# Mutating an antibody Fv against a META domain-containing protein

The target is a META domain-containing protein from Alphaproteobacteria: MQEGEWKVVSLGGQNVVTGSPATLLFSEDGQVSGNASCNRLVASYTVRGSEISITPGGTTMMMCPPELMEQEQKMMGLLQAVDTYRIDESGALVLGREAGKQIIARR

The starting antibody Fv is: VH: EVQLVESGPSLVKPSQTLSLTCSVTGDSVTSYYWNWIRKFPGNKLEFMGYIMLNGYTYYKPSLKSRISITRDTSKNQYFLQLNSVTAEDTATYYCARIEHKKEGGTTYGKYWGQGTSVTVSS VL: DIQMTQTTSSLSASLGDGITISCRASQDISNYVNWYQQKPDGTVKLLIYYASRLQSGVPSRFSGSGSGTDYSLTISNLEQEDIATYFCQQSDLSPLTFGGGTKLEIK

The two are predicted to dock like this:
């Protein structure tokens, strides 16, 4: 999970918009950073086994086209809500248990 | 010239909802970040949240469970609702427009209302 | 949240003097700091944005400086109309946060 940048491909069971810049990077010091679809995000996280808790720290205040702003709101809501993580058979990062409330990202 | 004017009650009882209106002249409320900011007794300022171009809202996390910011584009107004108020919500409330300058990537509050004083007391 | 600290809560000075108000951020904010003047009647006016850029219509006796975590507002040749409370505010990451304010009195 902590090795390299994850490109977000799906949010809540829906593919990200074409050309989406959304990314996540998990550091060993308990921080997650990246692009929340428009704005730079910072957050903290903790992991215990397969359990994860992400606490948002903030975003910048840029303005992007509406579909990226809507995607960002969804992504930030999901990040705060996810409670598990796993790496699936294809090598994808899957955050969250419920298919309609997951974040899926790839390297 | 852009002007913002706050209006609403000056006294609200605990557990009720505080409702404030910001009336905007000289620009459309659909153009920028439209904010609510409050100043407590003792001069502490707190950013509360904003509404922007496509109706997207952001709320300070500590207020998220009880705040709502909405707009009425036909009247060029935006609104604050703060539920379940207590004496700790006693403050002067400001509406403000925050601009984003693409060059340099910075945001700042260029236009502020005069502020409206709200007391929460039984 | 990024904490903004103005250690001086009040200041007295004479007409014609120069003063400097300091503001410290809890982390590097890359010059994303603004300065506001709040007059006794409650009206608020932007003075300085992006650490050092003077807002249009603000007298040149106001200036801003600093970098990293340490920022300052300087007012030269104080005039009676400068009686106000001065706030710094970071605009790097949401939520936007303000310093505690510095009240300026003219003796």
């Amino acid at each position: 999970m902590q090795e390299g940048e994850w490109k977000v491909v799906s949010l809540g069971g829906q593919n990200v918009v074409t050309g989406s810049p959304a990314t996540l990077l998990f550091s060993e010091d308990g921080q997650v950073s990246g692009n929340a679809s428009c704005n730079r995000l910072v957050a903290s996280y903790t992991v215990r086994g397969s359990e994860i808790s992400i606490t948002p720290g903030g975003t910048t205040m840029m303005m992007c086209p509406p579909e990226l702003m809507e995607q960002e709101q969804k992504m930030m809501g999901l990040l705060q809500a996810v409670d598990t993580y796993r790496i699936d058979e294809s090598g994808a990062l899957v955050l969250g248990r419920e298919a309609g409330k997951q974040i899926i990202a790839r390297r | 010239e852009v002007q913002l004017v706050e209006s609403g009650p000056s006294l609200v009882k605990p557990s009720q909802t505080l409702s404030l209106t910001c009336s905007v002249t000289g620009d459309s409320v659909t153009s920028y970040y439209w904010n609510w900011i409050r100043k407590f007794p003792g001069n502490k300022l707190e950013f509360m949240g904003y509404i922007m171009l496509n109706g997207y809202t952001y709320y300070k996390p500590s207020l998220k469970s009880r705040i709502s910011i909405t707009r009425d584009t036909s009247k060029n107004q935006y609104f604050l609702q703060l539920n379940s108020v207590t004496a700790e919500d006693t403050a002067t409330y400001y509406c403000a427009r925050i601009e984003h300058k693409k060059e340099g990537g910075t945001t700042y509050g260029k236009y502020w209302g005069q502020g409206t004083s709200v007391t929460v007391s039984s | 949240d990024i904490q903004m600290t103005q250690t001086t809560s009040s200041l007295s000075a004479s007409l014609g003097d120069g003063i400097t108000i300091s503001c410290r951020a809890s982390q590097d904010i890359s010059n994303y700091v603004n300065w506001y003047q709040q007059k006794p009647d409650g009206t608020v006016k932007l003075l300085i944005y992006y650490a050092s850029r003077l807002q249009s219509g603000v007298p040149s006796r106001f200036s801003g400086s600093g970098s990293g975590t340490d920022y300052s507002l300087t007012i030269s040749n104080l005039e009676q109309e400068d009686i106000a409370t001065y706030f710094c505010q970071q605009s790097d990451l949401s939520p936007l946060t303000f310093g505690g304010g510095t009240k300026l009195e003219i003796k």

The site centres on a target loop running from Gly57 to Met63 and ending in three consecutive methionines. It also takes in a strand carrying Arg40 and Val42, and a helix carrying Pro66, Met69, Glu70, Glu72 and Gln73.

Antibody residues are prefixed H: or L: for the heavy or light chain, and target residues have no prefix. Numbering is sequential along each chain and follows no antibody scheme. All structures and binding outcomes here are predictions from modelled complexes, not measurements. The baseline is the best design so far, initially the starting Fv.

## Design 1

H:Y33G, L:L93R and L:L96I all alter contacts with the loop. H:Tyr33 lies against Met61 and Met63 and hydrogen-bonds to the Met62 backbone, L:Leu93 touches Thr59 and Thr60, and L:Leu96 touches Met61. Affinity is estimated to be lower than the baseline's. No reliable pose emerges, though losing the tyrosine's ring and hydrogen bond is a plausible cost.

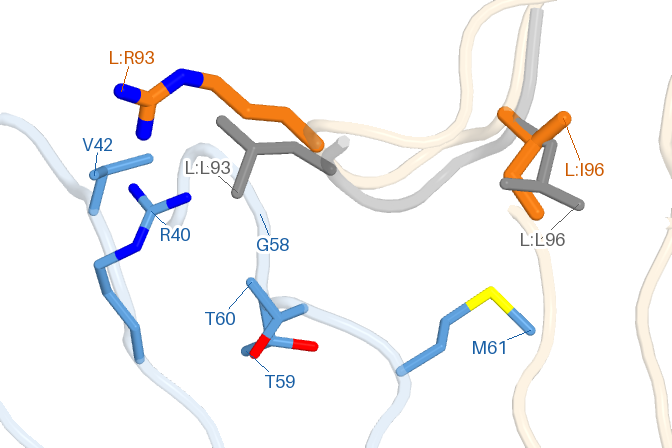
L:L93R and L:L96I are overlaid on the earlier pose near Thr59, Thr60 and Met61, with old side chains gray, new ones orange and target residues blue. Dashes in these pictures mark polar contacts in a single prediction; some don't hold up in repeat predictions, and the text doesn't count them.

## Design 2

H:M52K replaces a methionine resting against Met69, and H:T107P a threonine against Met61. Computationally, this design binds far more favorably than the baseline, and both mutations are kept.

H:Lys52 forms a salt bridge with Glu72, while H:Pro107 retains the Met61 contact. H:Leu53 now reaches Met69, H:Ile98 reaches Met61 and L:Leu93 reaches Val42. The charge pair probably helps, and proline may stiffen CDR-H3, but their contributions cannot be separated.

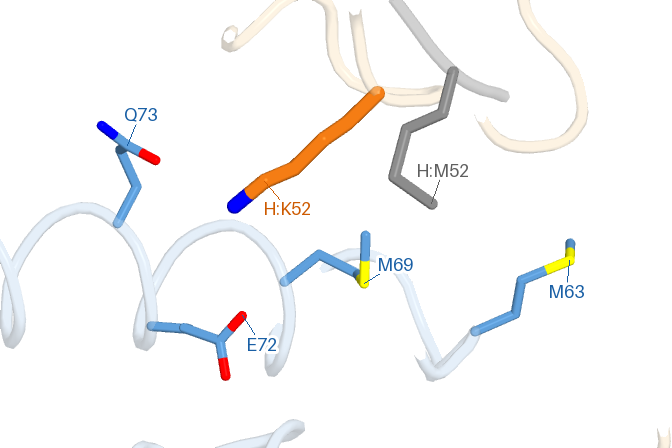
H:M52K is shown with Met63, Met69, Glu72 and Gln73.

## Design 3

H:Y50D changes a ring packed against Met61, and H:Y58W one that grazes Gly57. After these mutations, predicted affinity is much lower. H:Asp50 hardly reaches Met61, H:Trp58 finds no stable partner, and the Glu72 salt bridge and H:Leu53's contact with Met69 disappear. A short carboxylate is probably poor company for a nonpolar methionine.

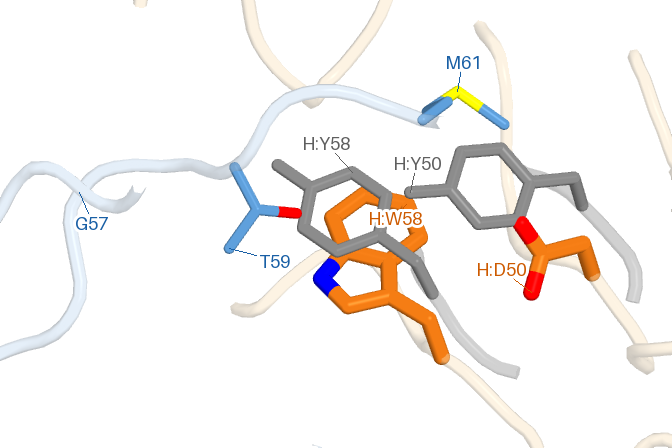
H:Y50D and H:Y58W are shown with Gly57, Thr59 and Met61.

## Design 4

H:H100W enlarges a residue touching Met62 and Met63, while L:D92H replaces Arg40's salt-bridge partner. Estimated affinity falls far below the baseline's. The binding pose is uncertain, so crowding at the loop and loss of the charge pair are only candidate explanations.

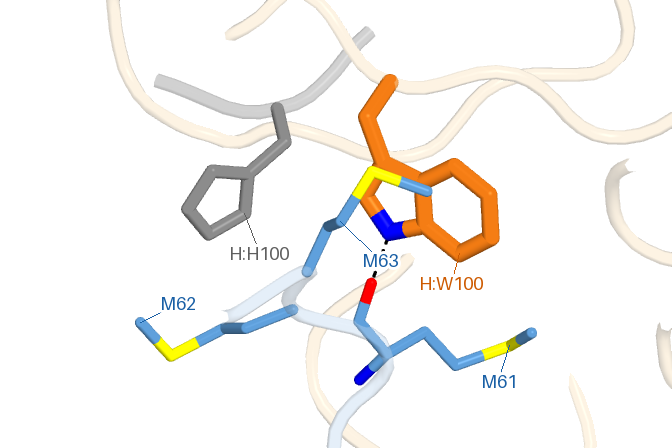
H:H100W is shown with Met61, Met62 and Met63.

## Design 5

H:H100M changes the same histidine beside Met62 and Met63, and L:L96I reshapes a leucine against Met61. The design is computed to bind less well than the baseline. H:Met100 touches Met62 and makes backbone hydrogen bonds with Met61 and Met63, but L:Ile96 only grazes Met61 and H:Pro107 stops packing there. Looser packing around Met61 may outweigh the new bonds.

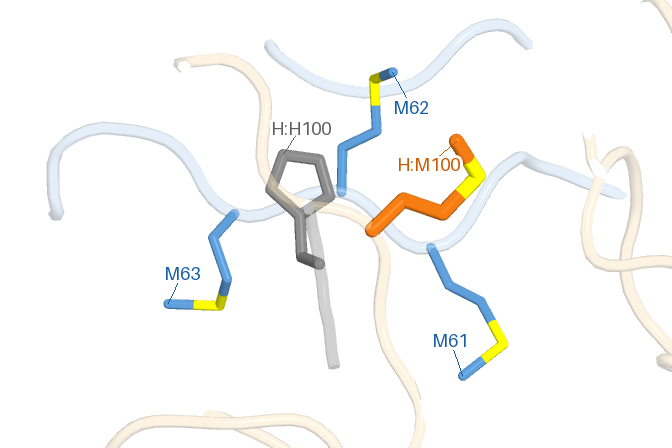
H:H100M is shown with Met61, Met62 and Met63.

## Design 6

H:Y32W enlarges a ring lying on Met63, and H:P107K replaces the proline on Met61. Predicted affinity drops sharply. There is no dependable pose to inspect, but extra bulk and a charge could both be awkward among these methionines.

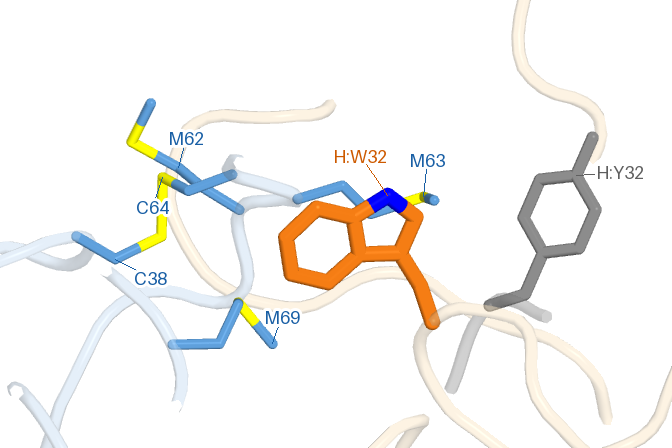
H:Y32W is overlaid on the earlier pose near Met62, Met63 and Met69.

## Design 7

This design combines H:Y50F, H:L53R and H:G105F. H:Tyr50 contacts Met61, H:Leu53 contacts Met63 and Met69, and H:Gly105 skims Met61. Affinity is estimated to be below the baseline's.

H:Phe50 keeps Met61, but H:Arg53 and H:Phe105 only brush the loop. H:Tyr33 loses its Met61 packing and Met62 hydrogen bond, and the Glu72 salt bridge breaks. New contacts elsewhere with Met63 and Thr60 apparently do not compensate.

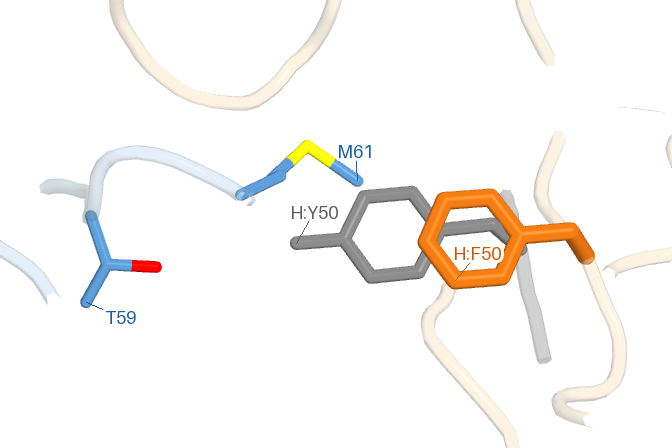
H:Y50F is shown with Thr59 and Met61.

## Design 8

H:N54G and H:Y56T shrink two residues facing the helix, where H:Asn54 grazes Met69 and Glu70 and H:Tyr56 lies across Glu70 and Gln73. Computed binding is less favorable than the baseline's. H:Gly54 makes no lasting contact, while H:Thr56 hydrogen-bonds to Gln73. That bond may be worth less than the surface the ring covers.

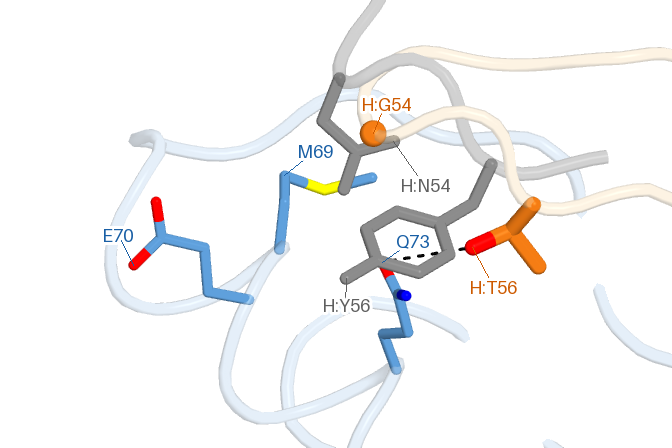
H:Y56T and H:N54G are shown with Met69, Glu70 and Gln73.

## Design 9

H:Y32H, H:Y50F and H:Y56M replace the tyrosines touching Met63, Met61 and the Glu70/Gln73 pair, respectively. Afterwards, predicted affinity is much lower. H:Phe50 and H:Met56 keep their partners, but H:His32 scarcely meets Met63 and the Glu72 salt bridge is lost. Substitutions that preserve their own contacts may still displace a neighbour's.

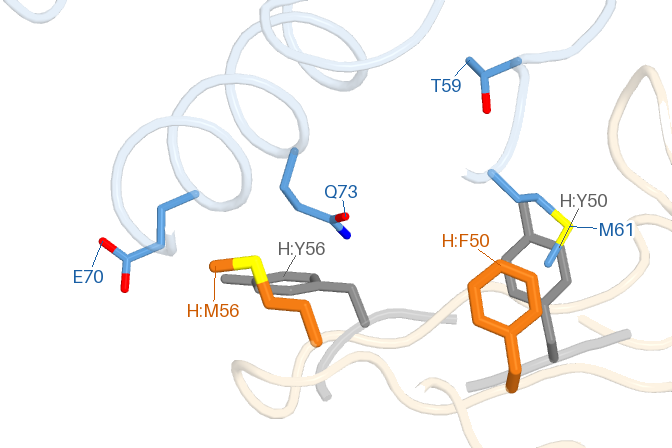
H:Y56M and H:Y50F are shown with Thr59, Met61, Glu70 and Gln73.

## Design 10

H:G105W and H:P107V alter CDR-H3, where the glycine skims Met61 and the proline rests on it. Estimated affinity is far below the baseline's. The model settles on no clear pose. Glycine and proline have unusual backbone preferences, so replacing both could reshape this antibody loop.

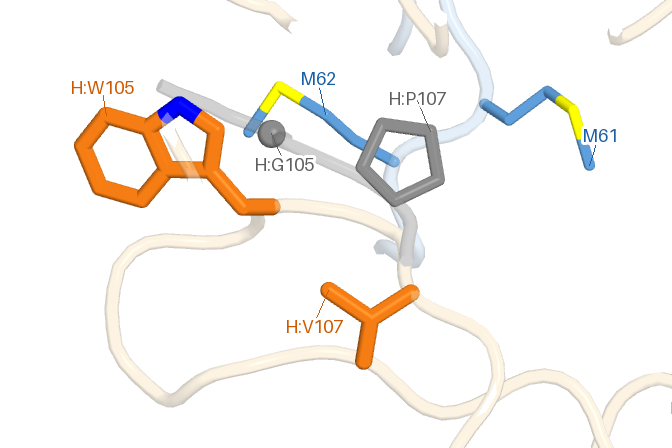
H:G105W and H:P107V are shown with Met61 and Met62.

## Design 11

H:Y32F, H:K52H and L:L93N change the ring on Met63, the lysine paired with Glu72 and the leucine against Val42 and Thr59. Computationally, binding is far less favorable than the baseline's. The new contacts are uncertain, but histidine, shorter and mostly neutral, is unlikely to reproduce lysine's salt bridge.

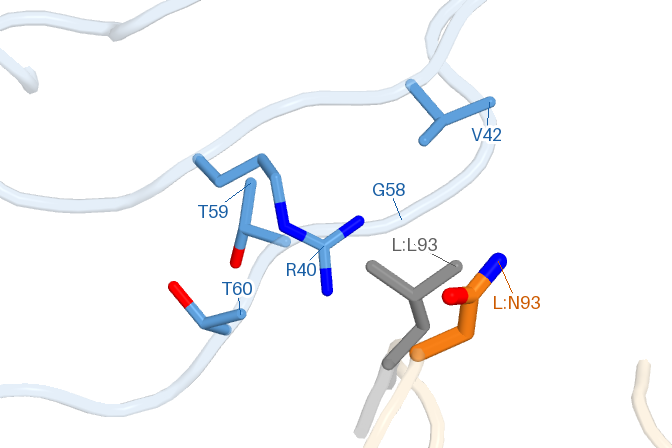
L:L93N is overlaid on the earlier pose near Val42, Gly58 and Thr59.

## Design 12

H:Y50F and H:P107I change two residues packed against Met61. With both, predicted affinity is much lower. H:Phe50 stays in contact, but H:Ile107 does not. H:Tyr33 trades its Met61 packing and Met62 hydrogen bond for contact with Met69, and the Glu72 salt bridge goes, suggesting a wider shift of the interface.

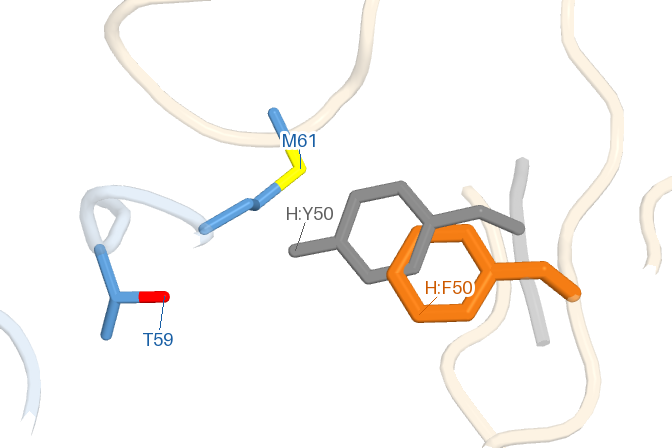
H:Y50F is shown with Thr59 and Met61.

## Design 13

H:Y32I, H:Y56I and H:G105L put aliphatic side chains in place of the ring on Met63, the ring on Glu70 and Gln73, and the glycine near Met61. Affinity is estimated to be far lower than the baseline's. Without a trustworthy pose, the contacts cannot explain why.

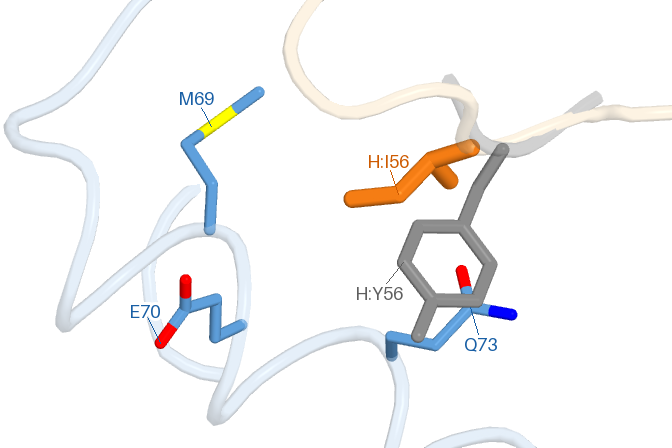
H:Y56I is shown with Met69, Glu70 and Gln73.

## Design 14

H:Y32G removes the ring on Met63, and L:S94T adds a methyl group to a serine hydrogen-bonded to the Thr59 backbone. Computed binding is far more favorable than the baseline's, so both mutations carry forward.

L:Thr94 keeps those bonds and also packs against Met61. H:Gly32 hardly touches Met63, and H:His100 leaves Met63 to contact Thr60 and form a backbone hydrogen bond with Met61. H:Lys52 gains Met69, while H:Ile98 and H:Pro107 release Met61. The methyl may fill a gap, and removing the ring may let CDR-H3 resettle, but neither is tested alone.

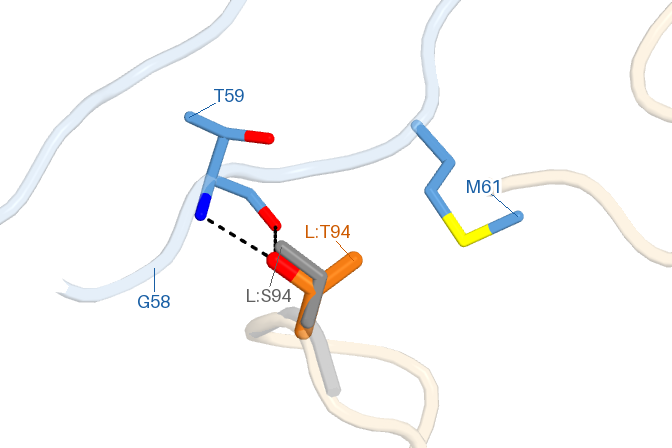
L:S94T is shown with Gly58, Thr59 and Met61.

## Design 15

The mutations are H:L53F, H:N54K and H:G104D. H:Leu53 touches Met63 and Met69, H:Asn54 grazes Met69 and Glu70, and H:Gly104 has no stable partner. Predicted affinity rises, and this design becomes the baseline.

H:Phe53 covers Pro66, Met69 and Glu70, and H:Lys54 forms a salt bridge with Glu70. H:Lys52 swaps Met69 packing for a hydrogen bond to Gln73, and H:Lys102 reaches Met63. A better match to the helix in shape and charge is the likely reason, since H:Asp104 makes no persistent contact.

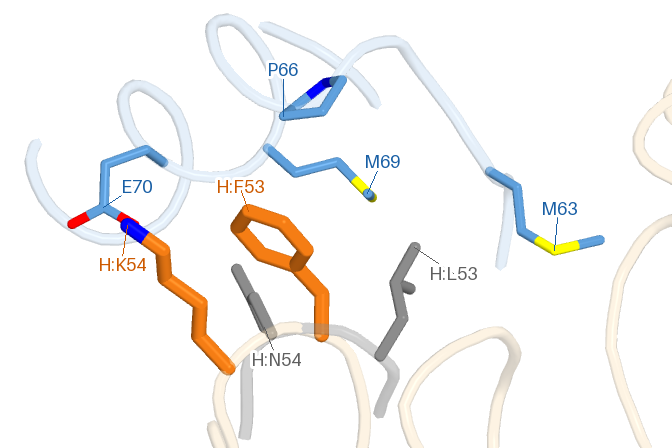
H:L53F and H:N54K are shown with Met63, Pro66, Met69 and Glu70.

## Design 16

H:F53Y, L:D92L and L:L93R alter the ring on the helix, the aspartate bound to Arg40, and the leucine on Val42, Gly58 and Thr59. Estimated affinity is lower than the baseline's. H:Tyr53 and L:Arg93 keep their partners, but L:Leu92 loses both the salt bridge and the hydrogen bond to Arg40. That loss probably contributes, along with lost CDR-H3 contacts at Met61 and Met63.

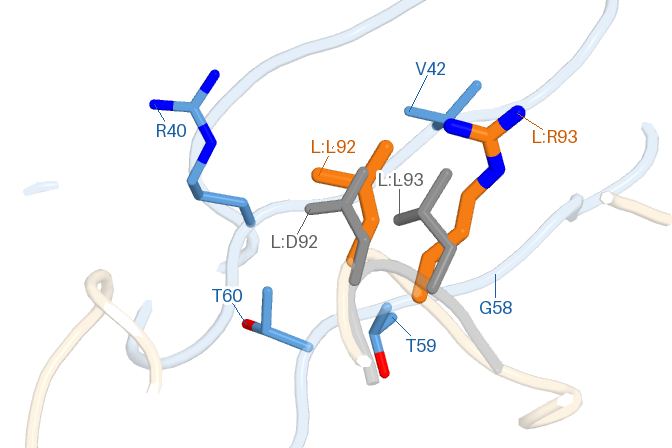
L:L93R and L:D92L are shown with Arg40, Val42, Gly58, Thr59 and Thr60.

## Design 17

H:Y50F takes the hydroxyl off a ring touching Met61, and L:L93A trims the leucine on Val42, Gly58 and Thr59. The design is computed to bind less favorably than the baseline. H:Phe50 still meets Met61, whereas L:Ala93 reaches only Gly58. Lost packing is a likely cost, though the hydroxyl may matter too.

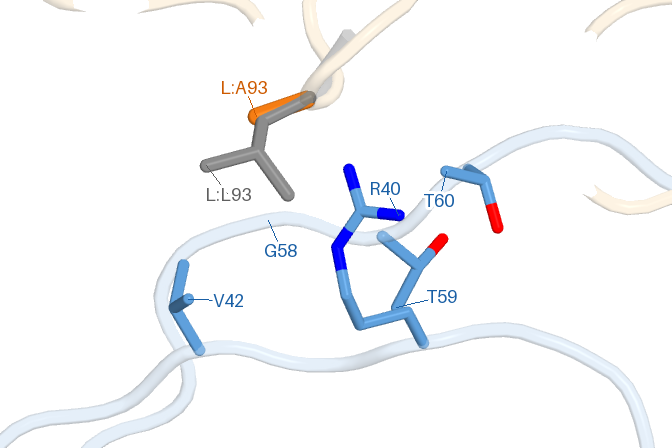
L:L93A is shown with Val42, Gly58 and Thr59.

## Design 18

Here H:F53Y joins H:H100S and H:P107T. H:Phe53 covers Pro66, Met69 and Glu70, H:His100 lies along Thr60 to Met62 and hydrogen-bonds to Met61, and H:Pro107 has no lasting contact. After these mutations, predicted affinity is lower.

H:Tyr53 loses Glu70, H:Ser100 only brushes the methionines, and H:Glu99 and H:Lys102 release Met63. H:Thr107 gains Met61, apparently too little to offset these losses.

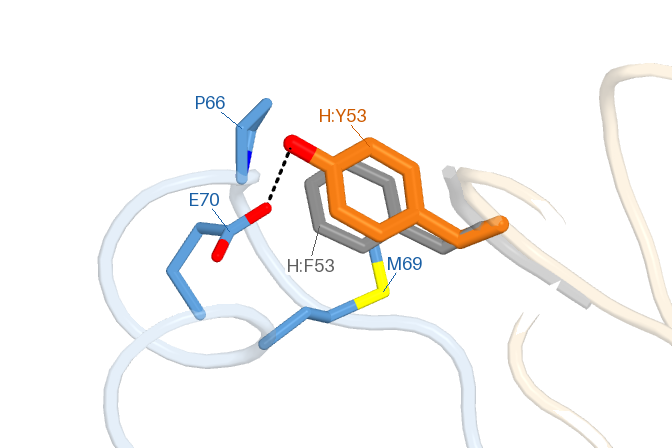
H:F53Y is shown with Pro66, Met69 and Glu70.

## The best design

Design 15 is the best overall, with predicted binding far stronger than the starting Fv's and a confidently modelled interface. It carries H:Y32G, H:M52K, H:L53F, H:N54K, H:G104D, H:T107P and L:S94T.

Its sequence is: VH: EVQLVESGPSLVKPSQTLSLTCSVTGDSVTSGYWNWIRKFPGNKLEFMGYIKFKGYTYYKPSLKSRISITRDTSKNQYFLQLNSVTAEDTATYYCARIEHKKEDGTPYGKYWGQGTSVTVSS VL: DIQMTQTTSSLSASLGDGITISCRASQDISNYVNWYQQKPDGTVKLLIYYASRLQSGVPSRFSGSGSGTDYSLTISNLEQEDIATYFCQQSDLTPLTFGGGTKLEIK

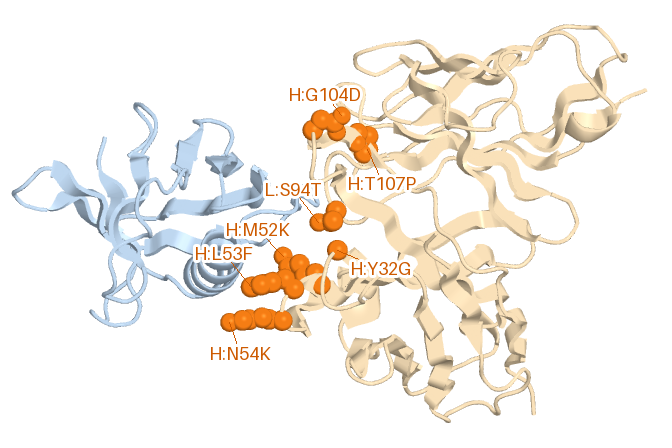
The final complex is shown with the target pale blue, the binder pale orange and the side chains that differ from the start as orange spheres.

## What this target wants

Every design changes several positions, so preferences at single residues are inferences. At the loop, the predictions favor uncharged side chains enclosing Met61: H:Tyr33, H:Tyr50, H:His100, L:Thr94 and L:Leu96. H:Tyr33, H:His100 and L:Thr94 also hydrogen-bond to the loop's backbone.

Around the loop, they favor complementary charges supported by packing. On the helix, H:Lys52 pairs with Glu72 and H:Lys54 with Glu70, beside the aromatic rings of H:Phe53 and H:Tyr56. On the strand, L:Asp92 pairs with Arg40 and L:Leu93 reaches Val42.

The predictions also favor designs with glycine at H:32 and H:105 and proline at H:107. They argue against breaking the salt bridges, shrinking the side chains that enclose Met61 or adding hydrophobic bulk to CDR-H3. Even conservative swaps deserve caution, since H:Y50F, H:F53Y and L:L96I appear only in designs predicted to bind more weakly.